# Fitting a minibinder to a sigma-70 factor

This site on an Actinomycetes RNA polymerase sigma-70 factor poses a mixed chemical problem: aromatic and aliphatic side chains lie among arginines and aspartates. A binder must cover the oily surface while accommodating the charges around it. Every structure and binding effect here is a model's plausible estimate, and none has been measured.

Target sequence: MLRDVLGFHATEVAGMLGTSVDSVKSALKRARAGLRQAAYEAPAAGSPEEDALVAKFVRAWESADVDGLVALLTDDVFVSMPPMPFEYRGRDVVARFCACLFQAGRRFDLVPARANGQPAFGAYLRDPSGVRHGTGLYVLTLTADRIAAMTRFDDSVLPAFGLPPSLPATSSSGP

Starting binder, 69 residues: GVRFDVDDYDFEDPAYREIMRPLLERANRRLEELVASGEFSEEEARQIARDRVAIEAWDALREFRRAAQ

Co-folded model of the target and the binder:
């Protein structure tokens, strides 16, 4: 359909690639179905338990601390990146990918949001100018005190979650 | 090691397939170089190349949308 209509703007094409809240919800249902065990003993939204786990995740990710991140993952953690067909299962596999990402020099700031009732974050890639460009939305699926899944959506979904396309260079002064 | 072929992936959108094609071609060159180095098993080399192309895909999709504005 989309390829058969020459009059579409690229913005409309990008919107059709999965920027709707419904597309995010469907992908999170798939990620949940990919778990090997019941993963929905999640801490209550906004609870001290959720807040503690989320704070540890944010610190590890923002400081490129692979060991700190690995300590938060279940053994059978599942990472997916819709609409891209890349999936990662298992703590060691996810650790390797994160190490590769950070060794490529990528550094991120995370801005909290909520998606499908789950903790979510706009991920903003730092560039040499100090401006931080939105690259995606991470959504965590928690169980107990661990991360059972992470689903990464591209930056096209950010407006639907009230997140800006970029952050100014001066807002990175905090931990 | 099994090479990366764009036809082995089930893309929901044909446009994404064409974005990924040159990235997968680059991943195959990287795979060949890693194997030729003798430092990695074929499976390790494939995993390294796969991780790199996944990261590059993040940038490629973002660049596609920027160019379309």
């Amino acid at each position: 359909m989309l390829r058969d209509v020459l009059g579409f703007h690229a913005t409309e094409v990008a919107g059709m690639l999965g920027t709707s809240v419904d597309s995010v919800k469907s992908a999170l249902k798939r990620a949940r179905a990919g778990l090997r065990q019941a993963a929905y003993e999640a801490p209550a939204a906004g609870s001290p338990e959720e807040d503690a786990l989320v704070a540890k995740f944010v610190r590890a990710w923002e400081s490129a601390d692979v060991d700190g991140l690995v300590a938060l993952l279940t053994d059978d953690v599942f990472v997916s990146m819709p609409p891209m067909p890349f999936e990662y299962r298992g703590r060691d596999v996810v650790a390797r990918f994160c190490a590769c990402l950070f060794q490529a020099g990528r550094r991120f700031d995370l801005v909290p949001a909520r998606a499908n009732g789950q903790p979510a974050f706009g991920a903003y890639l730092r560039d040499p100018s100090g401006v931080r460009h939105g690259t995606g939305l991470y959504v965590l699926t928690l169980t107990a005190d661990r991360i059972a899944a992470m689903t990464r959506f591209d930056d096209s979904v950010l407006p639907a979650f009230g997140l800006p396309p970029s952050l100014p260079a001066t807002s990175s002064s905090g931990p | 090691g099994v090479r990366f072929d764009v036809d082995d992936y089930d893309f929901e959108d044909p446009a994404y397939r064409e974005i990924m094609r040159p990235l997968l071609e680059r991943a195959n060159r990287r795979l060949e170089e890693l194997v030729a180095s003798g430092e990695f098993s074929e499976e390790e080399a494939r995993q390294i190349a796969r991780d790199r192309v996944a990261i590059e895909a993040w940038d490629a999709l973002r660049e596609f949308r920027r160019a379309a504005q």

The binder's second helix supplies most of the starting interface, helped by its first helix and an early loop. The starting design is the first lead, and each candidate is built from and compared with the current lead.

## Candidate 1

Problem: What does Q47E/F64W, both in the second helix, do?

Solution: Predicted binding is about unchanged, so the starting design stays. Binder Q47 hydrogen-bonds to target R96, and E47 substitutes a salt bridge, plausibly an even trade. Neither side chain at binder position 64 touches the target consistently.

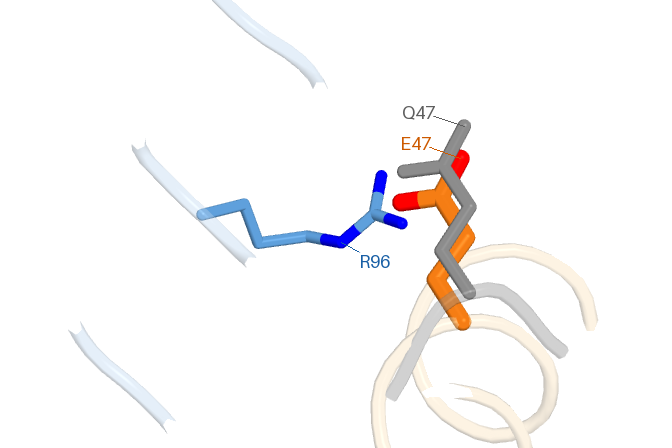
Q47E beside target R96, with the old side chain gray, the new one orange and target residues blue. Dashes in these pictures mark polar contacts in a single prediction; the text follows the consensus of the predictions, so the two can differ.

## Candidate 2

Problem: How does I55L/R65K fare in the same helix?

Solution: The modelled interface deteriorates, and the edits are dropped. Binder I55 lies against target F97, C100, L101 and R106, while binder R65 pairs with target D154. The candidate cannot be placed reliably. Leucine branches differently and lysine spreads its charge less widely, so either substitution could matter.

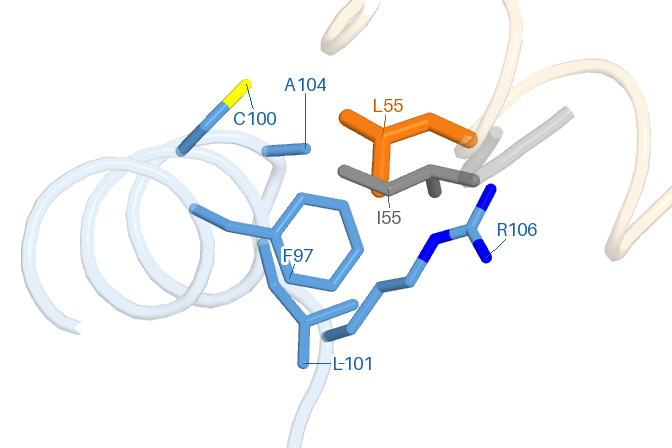
I55L with target F97, C100, L101 and R106.

## Candidate 3

Problem: What follows from Y16L/Q47N, one edit in each helix?

Solution: Predicted binding is improved, and this becomes the current lead. Binder Y16 has no lasting contact, whereas L16 meets target L17, P83 and M84. Binder N47 still touches target R96 but lacks glutamine's hydrogen bond. Binder A57, L61 and F64 also gain nonpolar contacts. Leucine's fit against oily neighbors is a plausible cause, though neither edit is tested alone.

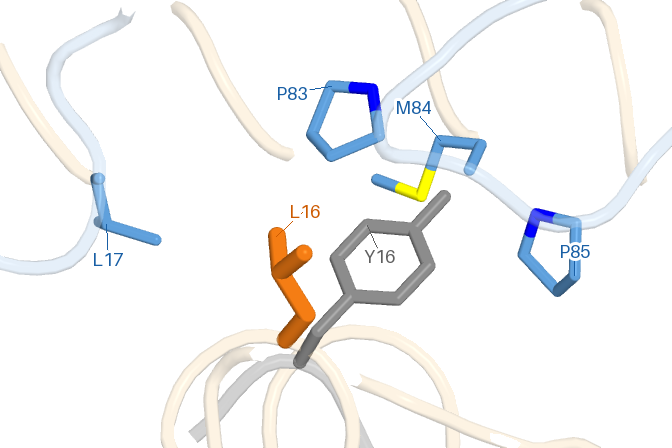
Y16L with target L17, P83, M84 and P85.

## Candidate 4

Problem: What happens with D13G/N47Q/R62K/R65K, spanning the early loop and second helix?

Solution: Predicted binding is much weaker, and the current lead stands. Binder positions 13 and 62 lose touch with target M16 and D155, respectively, while Q47 stays against target R96. Binder K65 keeps arginine's salt bridges to target D154 and D155 but loses its contacts with target L17 and S156. The binder also shifts, and no single edit can be blamed.

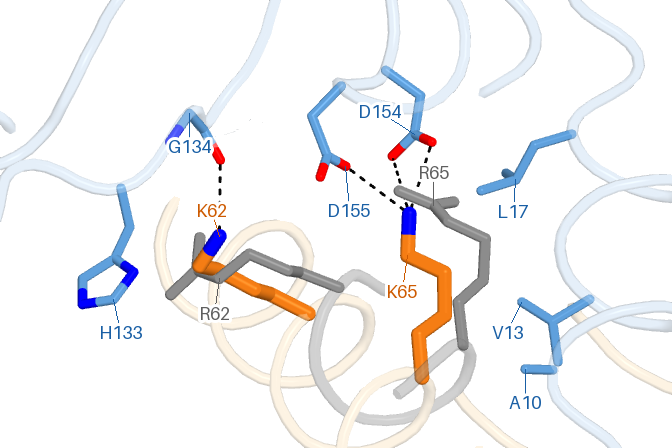
R65K and R62K with target residues including L17, D154 and D155.

## Candidate 5

Problem: What does A54V, midway along the second helix, do?

Solution: The modelled interface improves greatly, and V54 joins the current lead. Binder A54 reaches only target F86, but valine also meets target M81, Y88 and F97. Its added methyl groups probably fill space among these hydrophobic side chains, outweighing the contacts lost at binder L16, V53 and A57.

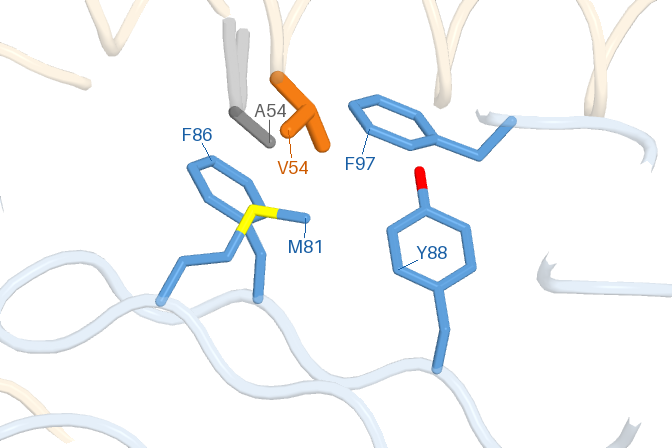
A54V with target M81, F86, Y88 and F97.

## Candidate 6

Problem: How does D51E/R65L, in the second helix, compare?

Solution: The pair is predicted to be strongly deleterious and is discarded. Binder D51 hydrogen-bonds to target Y88, forms a salt bridge with R96 and touches F97 and C100. Glutamate keeps the charge but may be too long there, while leucine cannot reproduce binder R65's bridge to target D154. With no dependable placement for the candidate, both explanations remain guesses.

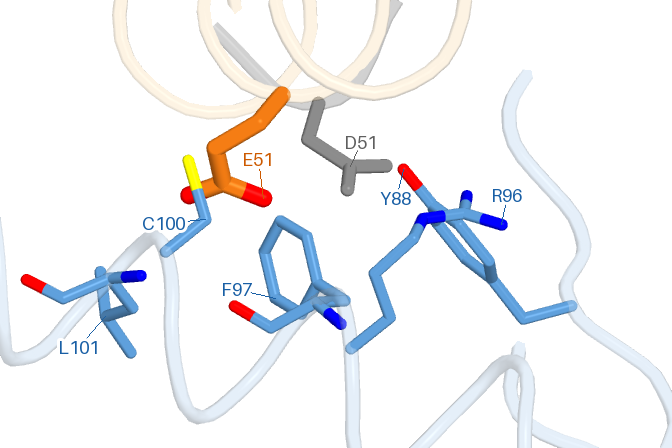
D51E laid onto the earlier design's pose, with target Y88, R96, F97 and C100.

## Candidate 7

Problem: What comes of V54I/I55V/D59S/R65Y, all along the second helix?

Solution: Predicted binding is sharply reduced, so none is kept. The binder sits in a different pose. Its positions 54 and 55 leave the patch around target F97, with I54 meeting target F8 and V55 meeting target F153, V157 and F161. Binder S59 and Y65 lack the former salt bridges to target R106 and D154, and Y65 lies near target L17 and V24. These new contacts apparently cannot replace the old arrangement.

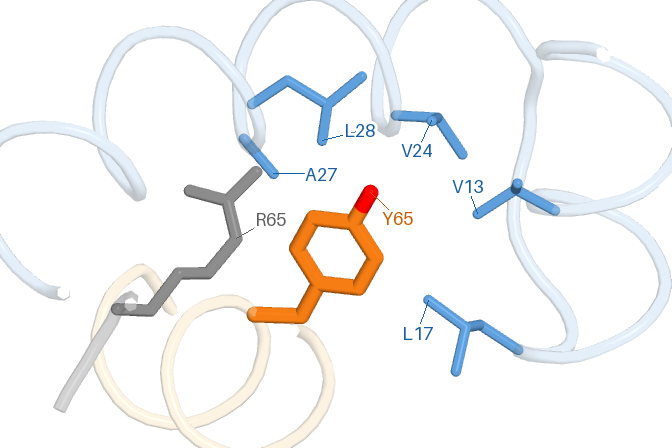
R65Y with target V13, L17, V24, A27 and L28, the old binder laid onto the new pose.

## Candidate 8

Problem: How does the second helix respond to D51N/R52K/L61F/R65E?

Solution: The modelled interface deteriorates badly, and the current lead remains. The binder shifts, and no edited residue holds a consistent contact. Losses include binder D51's bonds to target Y88 and R96, R52's contact with target C100, and L61's with target P83, M84 and D154. Binder E65 puts an acid where arginine paired with target D154, so repulsion may contribute.

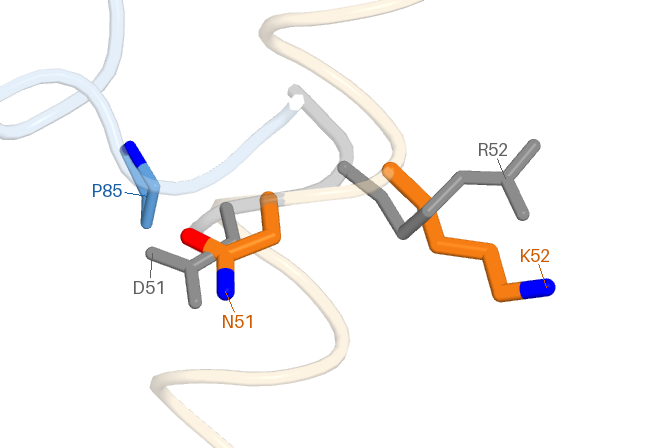
D51N and R52K with target P85, the old binder laid onto the new pose.

## Candidate 9

Problem: What is the effect of R50F, in the second helix?

Solution: It is predicted to diminish binding greatly and is rejected. Binder R50 sits near the like-charged target R96, and F50 removes that pairing while touching target F86 and Y88. However, the binder shifts, losing contacts from D51 to target F97, A57 to target F86 and D59 to target R106. A locally attractive ring seems to cost more elsewhere than it gains.

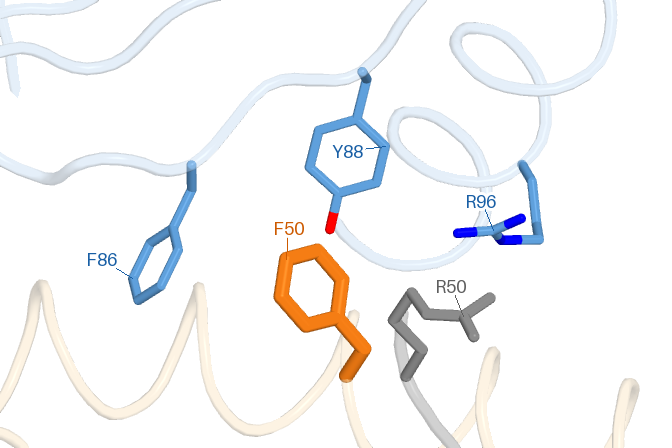
R50F with target F86, Y88 and R96.

## Candidate 10

Problem: What does D51N do alone in the second helix?

Solution: Predicted binding is weaker, so the current lead keeps D51. Binder N51 preserves the hydrogen bond to target Y88 and the contacts with F97 and C100, but a neutral amide cannot form the salt bridge with target R96. The pose shifts, and binder N47 also leaves that arginine. Losing its acidic partner probably explains the decline.

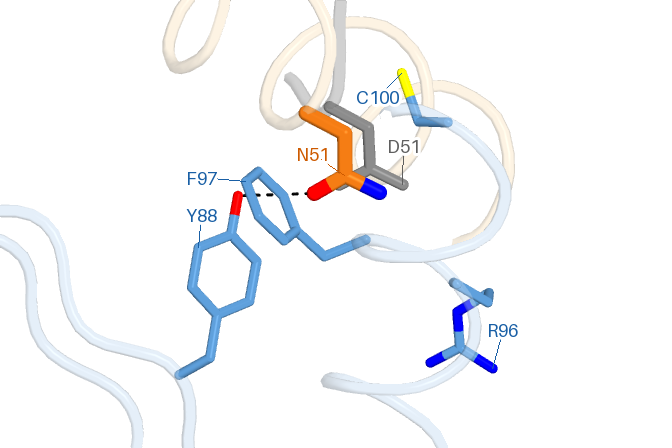
D51N with target Y88, R96, F97 and C100.

## Candidate 11

Problem: How does E12N/D13E/A57L/R65W, in the early loop and second helix, perform?

Solution: Predicted binding is far weaker, and the edits are set aside. No trustworthy pose emerges. Binder E12 and D13 have no regular target contacts in the current lead, but A57 touches target F86 and R65 pairs with target D154. Added bulk or the lost charge could be responsible.

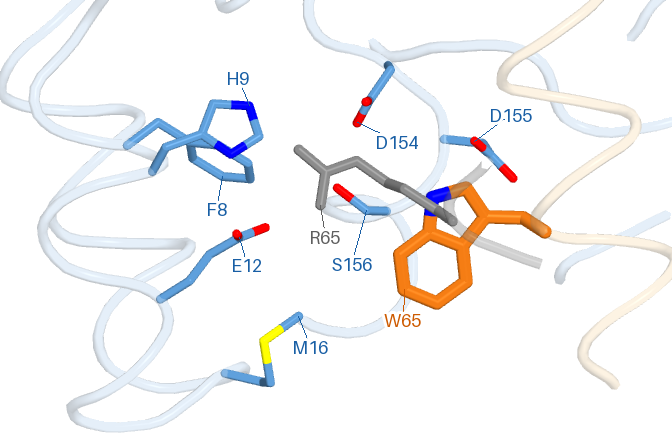
R65W laid onto the earlier design's pose, with target residues including D154, D155 and S156.

## Candidate 12

Problem: What does L61Y, late in the second helix, change?

Solution: It is predicted to be roughly neutral and is not adopted here. Like leucine, binder Y61 touches target P83, M84 and D154, suggesting room for either. Binder A57 gains contact with target M84 as binder M20 loses it, and binder R65 adds a salt bridge to target D155, without clear net benefit.

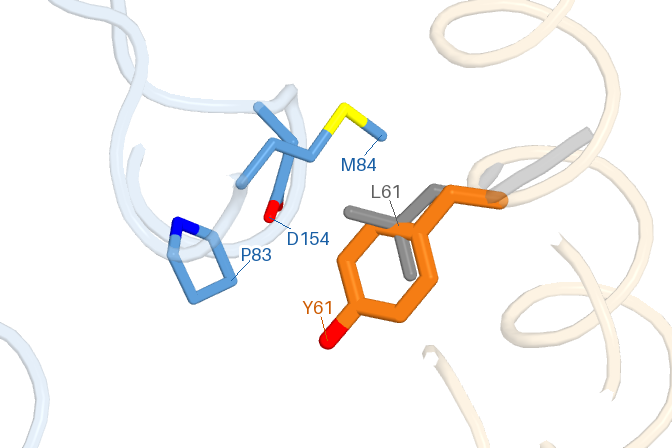
L61Y with target P83, M84 and D154.

## Candidate 13

Problem: What results from W58I, in the second helix?

Solution: The modelled interface deteriorates severely, so W58 stays. The binder's tryptophan spans target M81, F97, L101 and R152, whereas isoleucine reaches only target M84 and R152. The binder shifts, exchanging several peripheral contacts. A small branched side chain probably cannot cover the surface that the broad indole ring does.

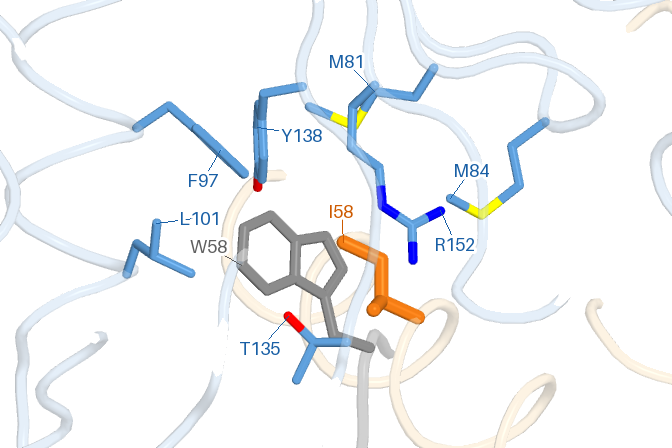
W58I with target residues including M81, M84, F97, L101 and R152.

## Candidate 14

Problem: Where does F11Q/D13Q/V54M/R65K, in the early loop and second helix, leave the design?

Solution: This set is predicted to be highly deleterious and is not retained. The model finds no convincing placement. Binder F11 normally rests on target P85, V54 sits among the target's aromatics, and R65 pairs with target D154, while D13 has no stable partner. Polar glutamine at 11 or longer methionine at 54 may fit poorly, but the effects cannot be separated.

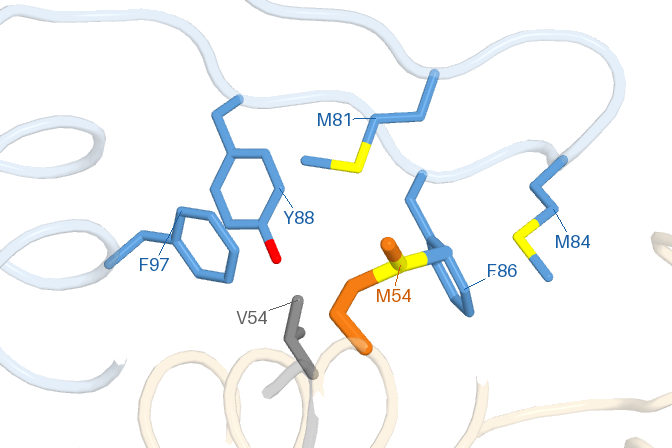
V54M with target M81, M84, F86, Y88 and F97.

## Candidate 15

Problem: What does E25A/N47E/D51N/L61Y, spread over both helices, produce?

Solution: The combination is predicted to boost binding and becomes the current lead. Binder N51 keeps the hydrogen bond to target Y88 but gives up the salt bridge to target R96, which binder E47 now supplies. Binder R50 also hydrogen-bonds to target Y88 and no longer crowds R96. Binder Y61 touches target M84 and D154 but loses P83, while position 25 stays out of contact.

D51N alone is deleterious in the model and L61Y about neutral. E47 may therefore compensate for N51 by taking over the charge pairing, though no candidate isolates this.

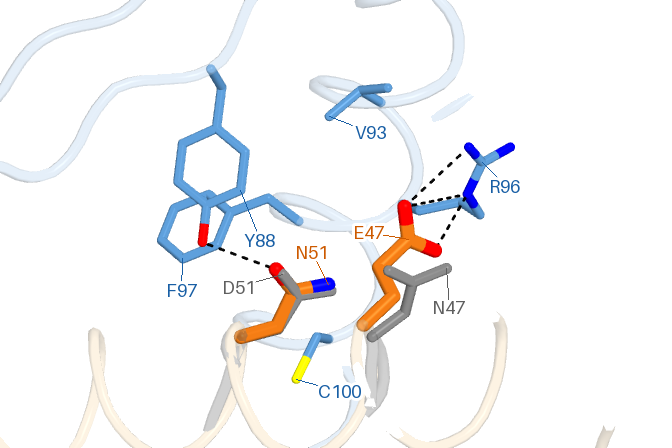
D51N and N47E with target Y88, R96, F97 and C100.

## The final design

Candidate 15 is the best overall, carrying Y16L/E25A/Q47E/D51N/A54V/L61Y relative to the start. Its interface is confidently modelled, and its predicted binding is far stronger than the starting design's.

Final sequence: GVRFDVDDYDFEDPALREIMRPLLARANRRLEELVASGEFSEEEAREIARNRVVIEAWDAYREFRRAAQ

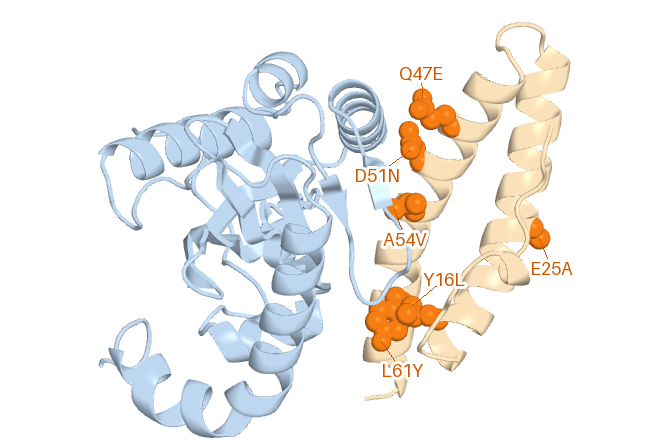
The final complex, with the target pale blue, the binder pale orange and side chains that differ from the start as orange spheres.

## What this target wants

The predictions favor a hydrophobic center on the binder's second helix: valine at 54 against target M81, F86 and F97, isoleucine at 55 against target F97, C100 and L101, and tryptophan at 58 reaching from target M81 to R152. Binder Y9, F11, L16 and M20 extend this coverage over the target loop from P83 to F86. Binder position 61 accepts leucine or tyrosine.

Around that center, they favor an acid at binder position 47 or 51 for target R96, and aspartate or asparagine at 51 to hydrogen-bond with target Y88. The final design also keeps binder R50 bonded to target Y88 and the E87 backbone, and binder D59 paired with target R106.

They argue against shrinking binder W58 to isoleucine, putting phenylalanine at 50, or neutralizing 51 without another acid nearby. Keeping binder R65 is prudent, since every candidate replacing it fares worse, but those candidates all carry other edits, and R65 makes no consistent contact in the final model.